Designing a nanobody against a Rhodospirillales aldolase

The starting design is a 126-residue nanobody (VHH) whose three CDR loops rest on a helical surface of an aldolase from Rhodospirillales, possibly one domain of that protein.

Target sequence: MTVFDDREKAFEAKFHLDQEMEFKVRVRRDKLLGLWAADKMGISGDAARTYALSVVDVEFNGSDHDCGHKVLRDFGANGIAIGEDEIRHRMAVLMEIAREQIYEEMSTGSHGARPT

Starting nanobody: QVQLVESGGGLVQAGDSLRLSCAASGRTISTYDMGWFRQALGKEREFVAVIGWSGDETYYTDSVKGRFTISRDNAKNTVYLQMNSLKPEDTAVYYCARLLWFLGGSGAPLDNVDYWGQGTQVTVSS

The predicted pose of the binder on its target:
Amino acid sequence: MTVFDDREKAFEAKFHLDQEMEFKVRVRRDKLLGLWAADKMGISGDAARTYALSVVDVEFNGSDHDCGHKVLRDFGANGIAIGEDEIRHRMAVLMEIAREQIYEEMSTGSHGARPT
Amino acid sequence: QVQLVESGGGLVQAGDSLRLSCAASGRTISTYDMGWFRQALGKEREFVAVIGWSGDETYYTDSVKGRFTISRDNAKNTVYLQMNSLKPEDTAVYYCARLLWFLGGSGAPLDNVDYWGQGTQVTVSS
Repeated sequence: MTVFDDREKAFEAKFHLDQEMEFKVRVRRDKLLGLWAADKMGISGDAARTYALSVVDVEFNGSDHDCGHKVLRDFGANGIAIGEDEIRHRMAVLMEIAREQIYEEMSTGSHGARPT
Repeated sequence: QVQLVESGGGLVQAGDSLRLSCAASGRTISTYDMGWFRQALGKEREFVAVIGWSGDETYYTDSVKGRFTISRDNAKNTVYLQMNSLKPEDTAVYYCARLLWFLGGSGAPLDNVDYWGQGTQVTVSS
């Protein structure tokens, strides 16, 4: 195995890991967004978890592939006066949080939910 | 990574005021909802005050309304808790927290905290 072969294998492994990490981060962000949206609509318990899964599902199985548009539509249908700019702000914040959670889980085996 | 460091705690007399500061480092907190929580000896940590990322929305637990004020200075990456008319019942370790989000009228449950500060002791003697 040559130095070029080792470098190519390393790039391919990193690229695959990066894609797997980005997938996990997006799924986590979508779940968090769904839970946030459920809270705003007054949905709790199992129904909130089911709603969050439907937000994740739009990303991968819907024709729109935009979970932000789903949340915007659902807010409108439920009388929640939260517009697209605020939804996009929350999505950006939750993406950062999701990335931190996934990276911590990969290094420690759990996300820190307890006080420091 | 964000680190939250509280300061301004200490020993005071009932009726005194204190101002707590929470300095954030490593990342800006300007886009995040933030909160103050407290834990008295032998008790569960409880929400005290929360402030929205824009600064326009605040909410307080009933026992501190009218006495405590949460504020933020995004240019200094800092959140404050002004505590007036302190009572012995306010004795606790006070924690700054970065939130996933909060809801008006319910504050923030502990599960909505993603980063805690180190805590600062406030002791109010009668």

Numbering runs sequentially along each chain and follows no antibody scheme. CDR1 and CDR2 meet the target around its His89 and Arg90, while CDR3 reaches from target Leu35 and Asp39 across to target Glu100. All structures and binding effects here are computed, and would need experiments to confirm them.

Each mutant is built on the reference, the best design so far, and compared with it. Changes are always to the nanobody, as are residues not marked as the target's.

1. D33N/R98M replaces the residues that form salt bridges with target Arg90 and Glu100, respectively. Predicted binding is much weaker, and the starting design remains the reference. No reliable pose emerges. Losing the charge pairs is a likely cause, though their effects cannot be separated.

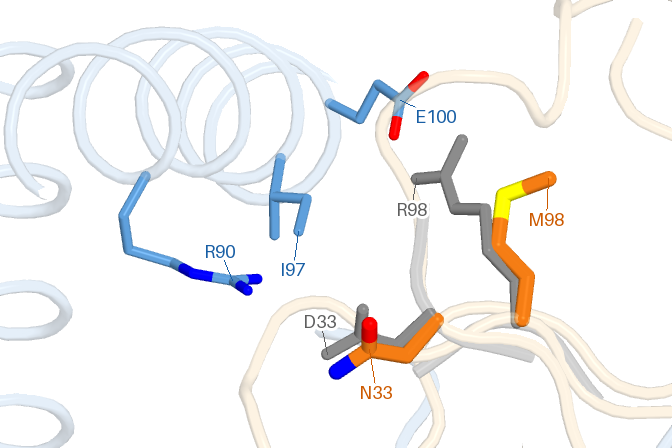
R98M and D33N overlaid on the earlier pose, with old side chains in gray, new ones in orange and target Arg90, Ile97 and Glu100 in blue. Throughout, dashed lines are the polar contacts of just the one model drawn; some don't hold up in repeat predictions, and the text doesn't count them.

2. T31G/Y32S alters CDR1, where Thr31 lies against target His89 and hydrogen-bonds to it through the backbone, and Tyr32 covers target Val93 and Ile97. The mutant comes out far behind in the prediction and is dropped. Its placement is uncertain, perhaps because smaller side chains cover less surface and glycine loosens the loop.

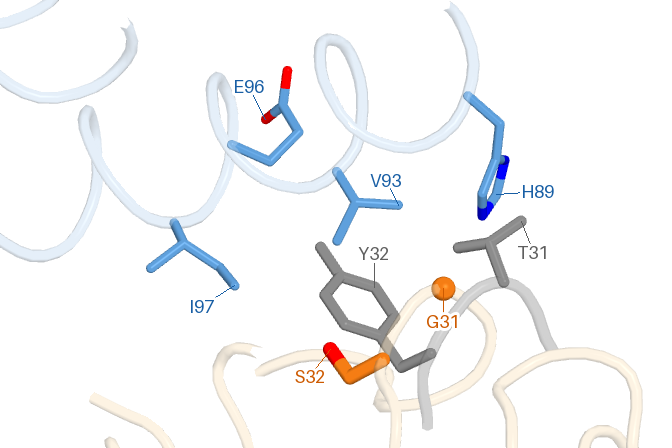
T31G and Y32S beside target His89, Val93, Glu96 and Ile97.

3. F102Y/Y115Q changes two CDR3 residues that only graze target Lys40 and Glu100, respectively. Predicted binding is greatly reduced, so neither change is kept. The model finds no dependable pose, which such light contacts do not explain.

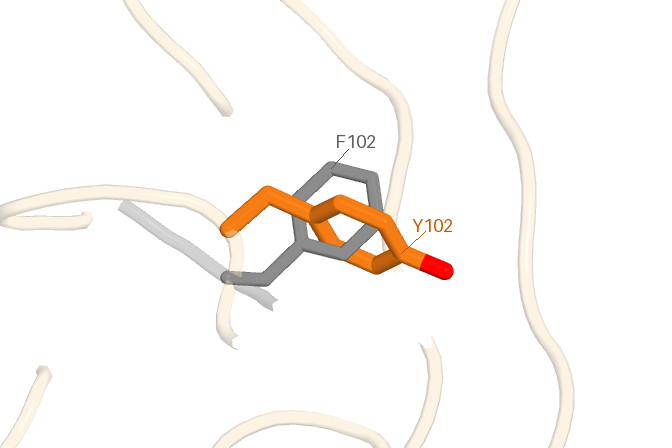
F102Y, with no target residue close enough to draw.

4. G105N/D114N changes a glycine with no lasting target contact and an aspartate close to target Glu100. Predicted binding is improved, and this mutant becomes the reference. Asn114 rests against target Ile97, while Asn105 makes no regular contact. Relief of repulsion between two negative charges is a plausible reason, although neither change is tested alone.

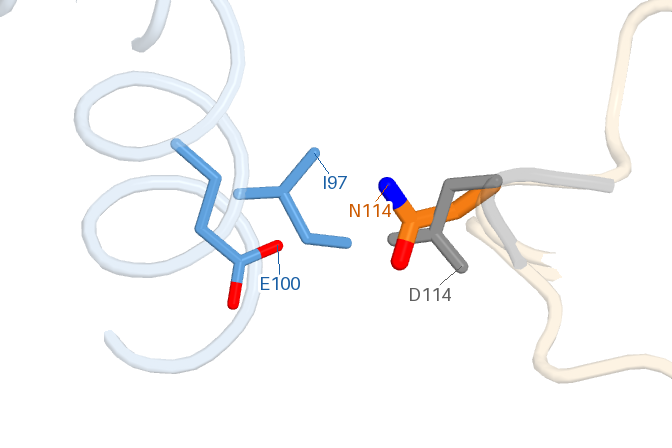
D114N near target Ile97 and Glu100.

5. W101F changes the CDR3 tryptophan that sits against target Leu32, Leu35, Trp36 and Leu94 and hydrogen-bonds to target Asp39. This is a far poorer predicted binder, with no trustworthy pose, and Trp101 stays. Phenylalanine is smaller and lacks the indole NH, so an aromatic ring alone seems insufficient for this hydrophobic patch.

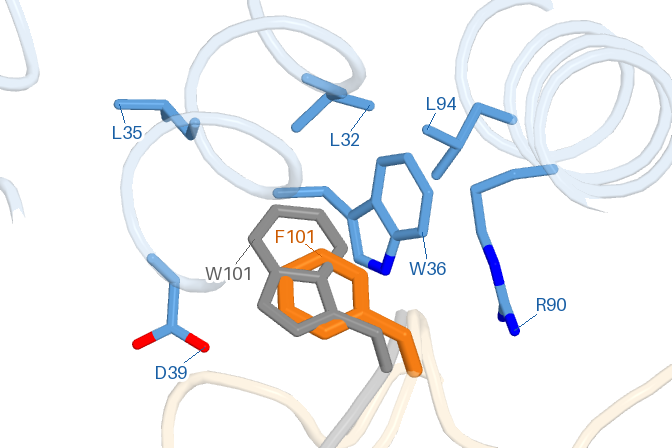
W101F among target Leu32, Leu35, Trp36, Asp39, Arg90 and Leu94.

6. D33V/R98K returns to the partners of target Arg90 and Glu100. The pair scores far below the reference in the prediction and is discarded. No convincing pose is found. Valine cannot form a salt bridge, and lysine keeps the charge but not arginine's shape, so either could be responsible.

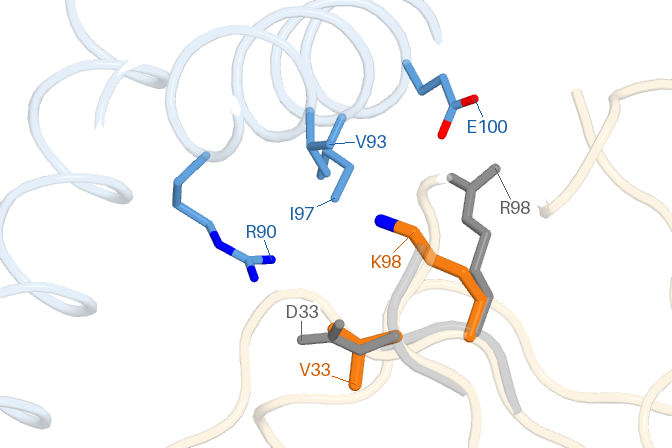
R98K and D33V overlaid on the earlier pose, near target Arg90, Val93, Ile97 and Glu100.

7. T31K/W101Y changes the threonine on target His89 and the tryptophan in the patch around target Trp36. Predicted binding is much weaker, the pose is unresolved, and the reference stands. Mutant 5 makes the loss of tryptophan the likelier cause, since tyrosine also offers only a single ring.

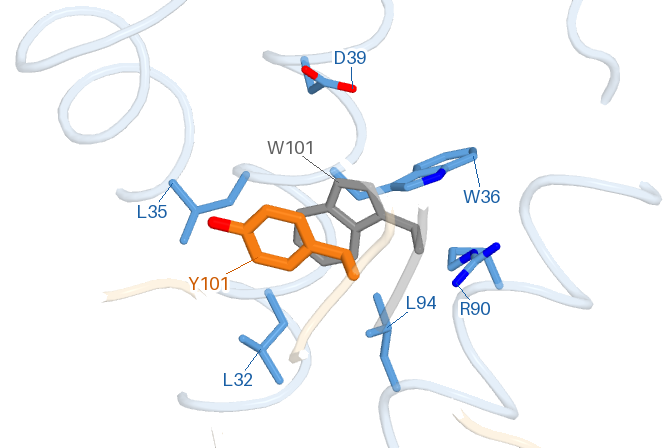
W101Y with target Leu32, Leu35, Trp36, Asp39, Arg90 and Leu94.

8. L100V shortens a CDR3 residue that leans on target Ile97 and makes a backbone hydrogen bond to target Arg90. Predicted binding is sharply reduced, and leucine is retained. Valine keeps both contacts, so they do not explain the loss. Branching next to the backbone may suit this loop poorly.

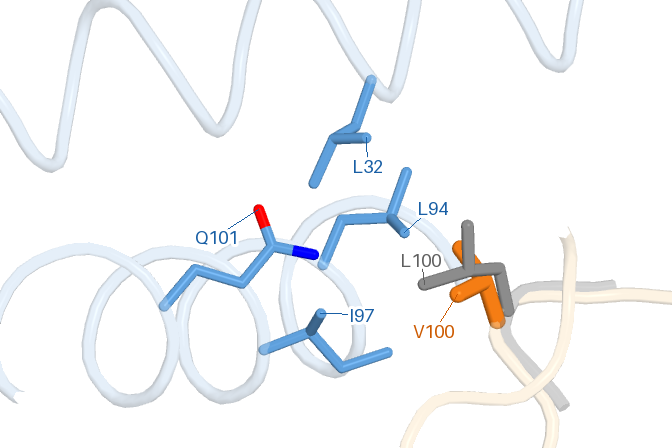
L100V near target Leu32, Leu94, Ile97 and Gln101.

9. T31K/L103T changes the threonine on target His89 and a leucine lying against target Asp39 and Lys40. The mutant comes out ahead in the prediction, and both changes enter the reference. Lys31 preserves the contacts with target His89, and Thr103 hydrogen-bonds to target Asp39. A hydroxyl probably suits that charged edge better than leucine does, but the credit cannot be divided.

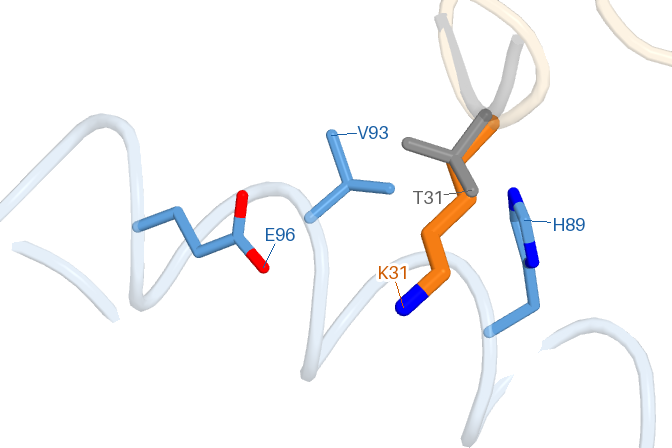
T31K beside target His89, Val93 and Glu96.

10. L100I/N114F changes two residues that touch target Ile97, with Leu100 also bonded through its backbone to target Arg90. The result is a much poorer predicted binder and is set aside. Ile100 now meets target Leu32 without the backbone bond, and Phe114 meets target Gln101. Lys31 loses target His89, and Trp101 loses target Leu94. Isoleucine branches like valine and may similarly disturb the loop, though the bulky phenylalanine could contribute.

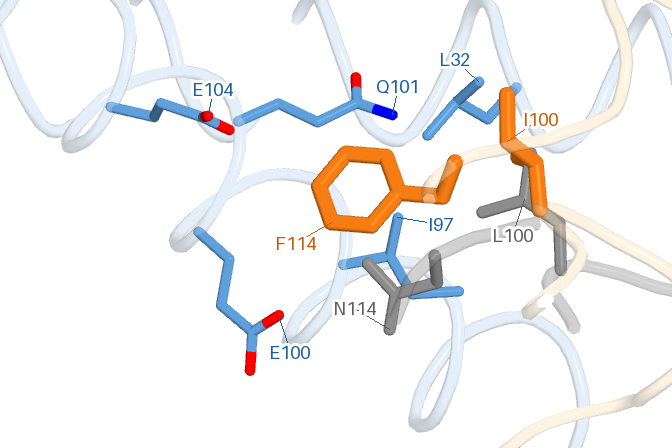
L100I and N114F with target Leu32, Ile97, Glu100, Gln101 and Glu104.

11. R27L/W53Q replaces a CDR1 arginine salt-bridged to target Glu100 and a CDR2 tryptophan resting on target His89. Predicted binding is far weaker, leaving the reference as it is. Leu27 finds no stable partner. Gln53 hydrogen-bonds to target His89, but Lys31 loses its backbone bond there. The new bond apparently cannot make up for the combined losses.

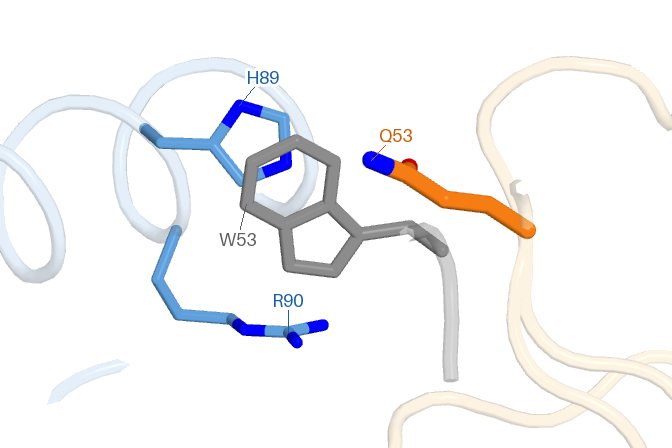
W53Q next to target His89 and Arg90.

12. L99A/Y115N trims two CDR3 residues that just brush target Ile97 and Glu100, respectively. In the prediction it scores below the reference, and it is not kept. Neither new residue holds a contact. Lys31 shifts its packing from target His89 to Val93, Asn114 gains a hydrogen bond to target Gln101, and Thr103 loses its bond to target Asp39. The original side chains may help position their neighbours.

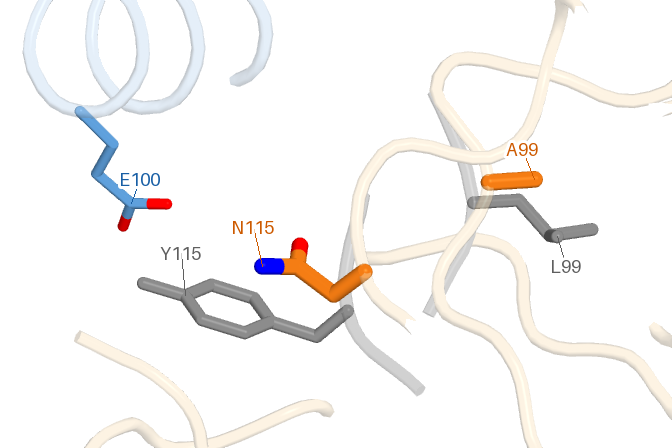
Y115N and L99A, with target Glu100.

13. R98F/F102G changes the arginine paired with target Glu100 and the phenylalanine grazing target Lys40. Predicted binding is greatly reduced, and the mutant is dropped. The nanobody shifts: Phe98 has no persistent contact, Gly102 only skims target Asp39, and Thr103 loses its bond to that aspartate. The missing salt bridge and a more flexible loop could both matter.

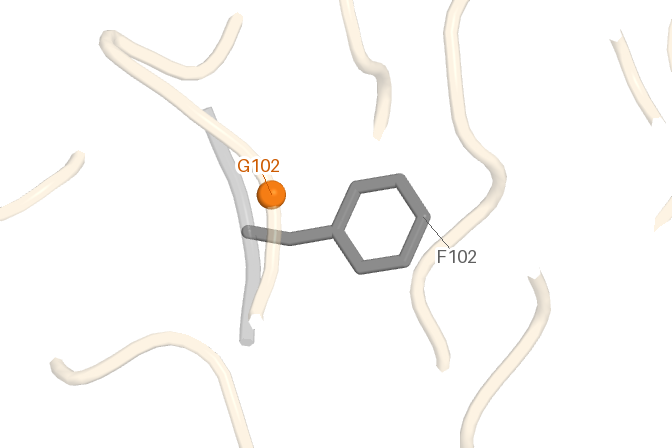
F102G, with no target residue within drawing range.

14. F102V changes that same phenylalanine near target Lys40, this time alone. Predicted binding is stronger, making this the new reference. The backbone of Val102 hydrogen-bonds to target Lys40, Glu57 in CDR2 gains a salt bridge to the same lysine, and Lys31 packs against target Val93 instead of His89. A compact side chain may give the lysine access to polar partners while restraining the loop more than glycine would.

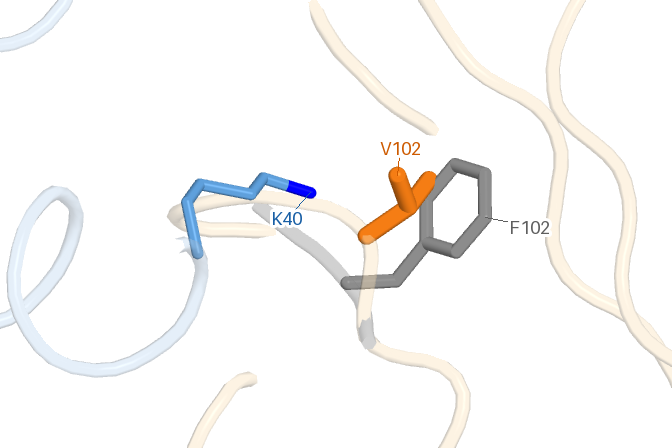
F102V beside target Lys40.

15. R98P/T103I replaces the salt-bridge partner of target Glu100 and the hydrogen-bond partner of target Asp39. It comes out far behind in the prediction, without a credible pose, and is discarded. Neither new side chain can make those polar contacts, and proline may also distort the base of CDR3.

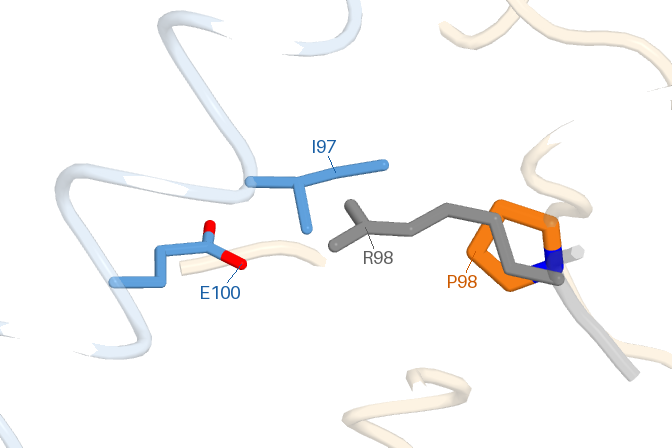
R98P near target Ile97 and Glu100.

16. D33E/N114F lengthens the acid paired with target Arg90 and enlarges the residue on target Ile97. Predicted binding is much weaker, so the reference holds. The model cannot place the nanobody with confidence. Glutamate may be too long for the salt bridge, but Phe114 also appears in mutant 10 and could be the cause.

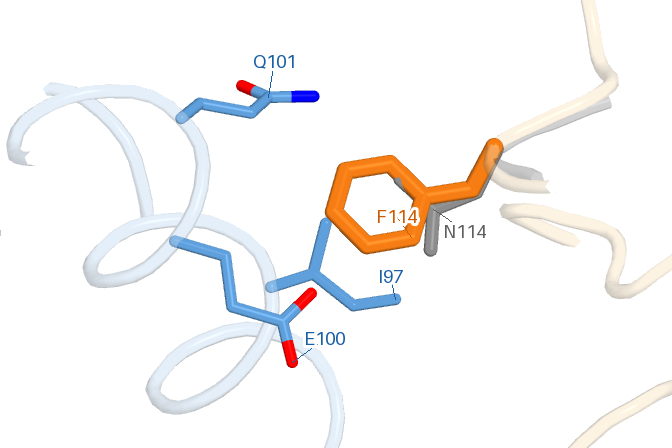
N114F overlaid on the earlier pose, near target Ile97, Glu100 and Gln101.

17. R98H changes only the arginine that pairs with target Glu100. This is a poorer predicted binder, and Arg98 stays. His98 makes just a glancing contact with target Ile97, Tyr32 loses its packing there, and Tyr115 gains a hydrogen bond to target Glu100. Shorter and mostly neutral, histidine seems unable to substitute for arginine.

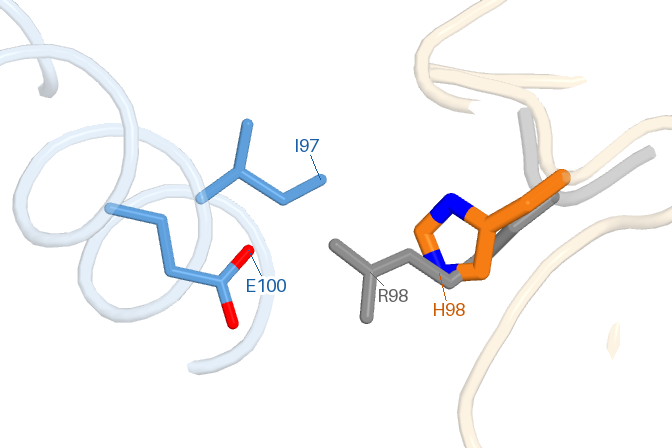
R98H with target Ile97 and Glu100.

The best design is mutant 14, which carries T31K/F102V/L103T/G105N/D114N. Its predicted binding is much stronger than that of the starting design, and its interface is modelled with confidence.

Final nanobody: QVQLVESGGGLVQAGDSLRLSCAASGRTISKYDMGWFRQALGKEREFVAVIGWSGDETYYTDSVKGRFTISRDNAKNTVYLQMNSLKPEDTAVYYCARLLWVTGNSGAPLDNVNYWGQGTQVTVSS

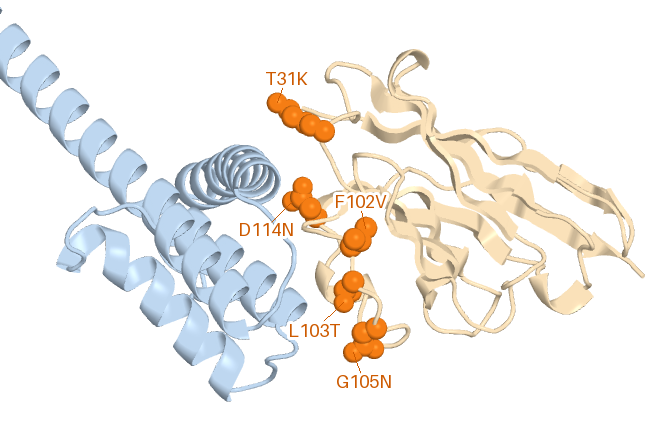
The final complex, with the target in pale blue, the nanobody in pale orange and side chains that differ from the start as orange spheres.

For this target, the predictions favor a hydrophobic centre ringed by complementary charges. Trp101 covers target Leu32, Leu35, Trp36 and Leu94, and Leu100 lies on target Ile97 with its backbone bonded to target Arg90. Tyr32 covers target Val93 and Ile97, and Trp53 rests on target His89. Around them, Arg27 and Arg98 pair with target Glu100, Asp33 with target Arg90, Lys31 with target Glu96, and Glu57 with target Lys40. Near target Asp39 and Lys40, the predictions favor a compact valine at 102 and a polar threonine at 103, and near target Glu100 a neutral asparagine at 114.

Single changes give the firmest evidence, supporting Arg98, Leu100, Trp101 and Val102. The other preferences rest on paired changes or modelled contacts. The predictions argue against a smaller ring at 101, a β-branched residue at 100 and breaking the salt bridges. Less certainly, they also disfavor an acid or a bulky aromatic at 114, and trimming Leu99 and Tyr115 merely because they make little contact.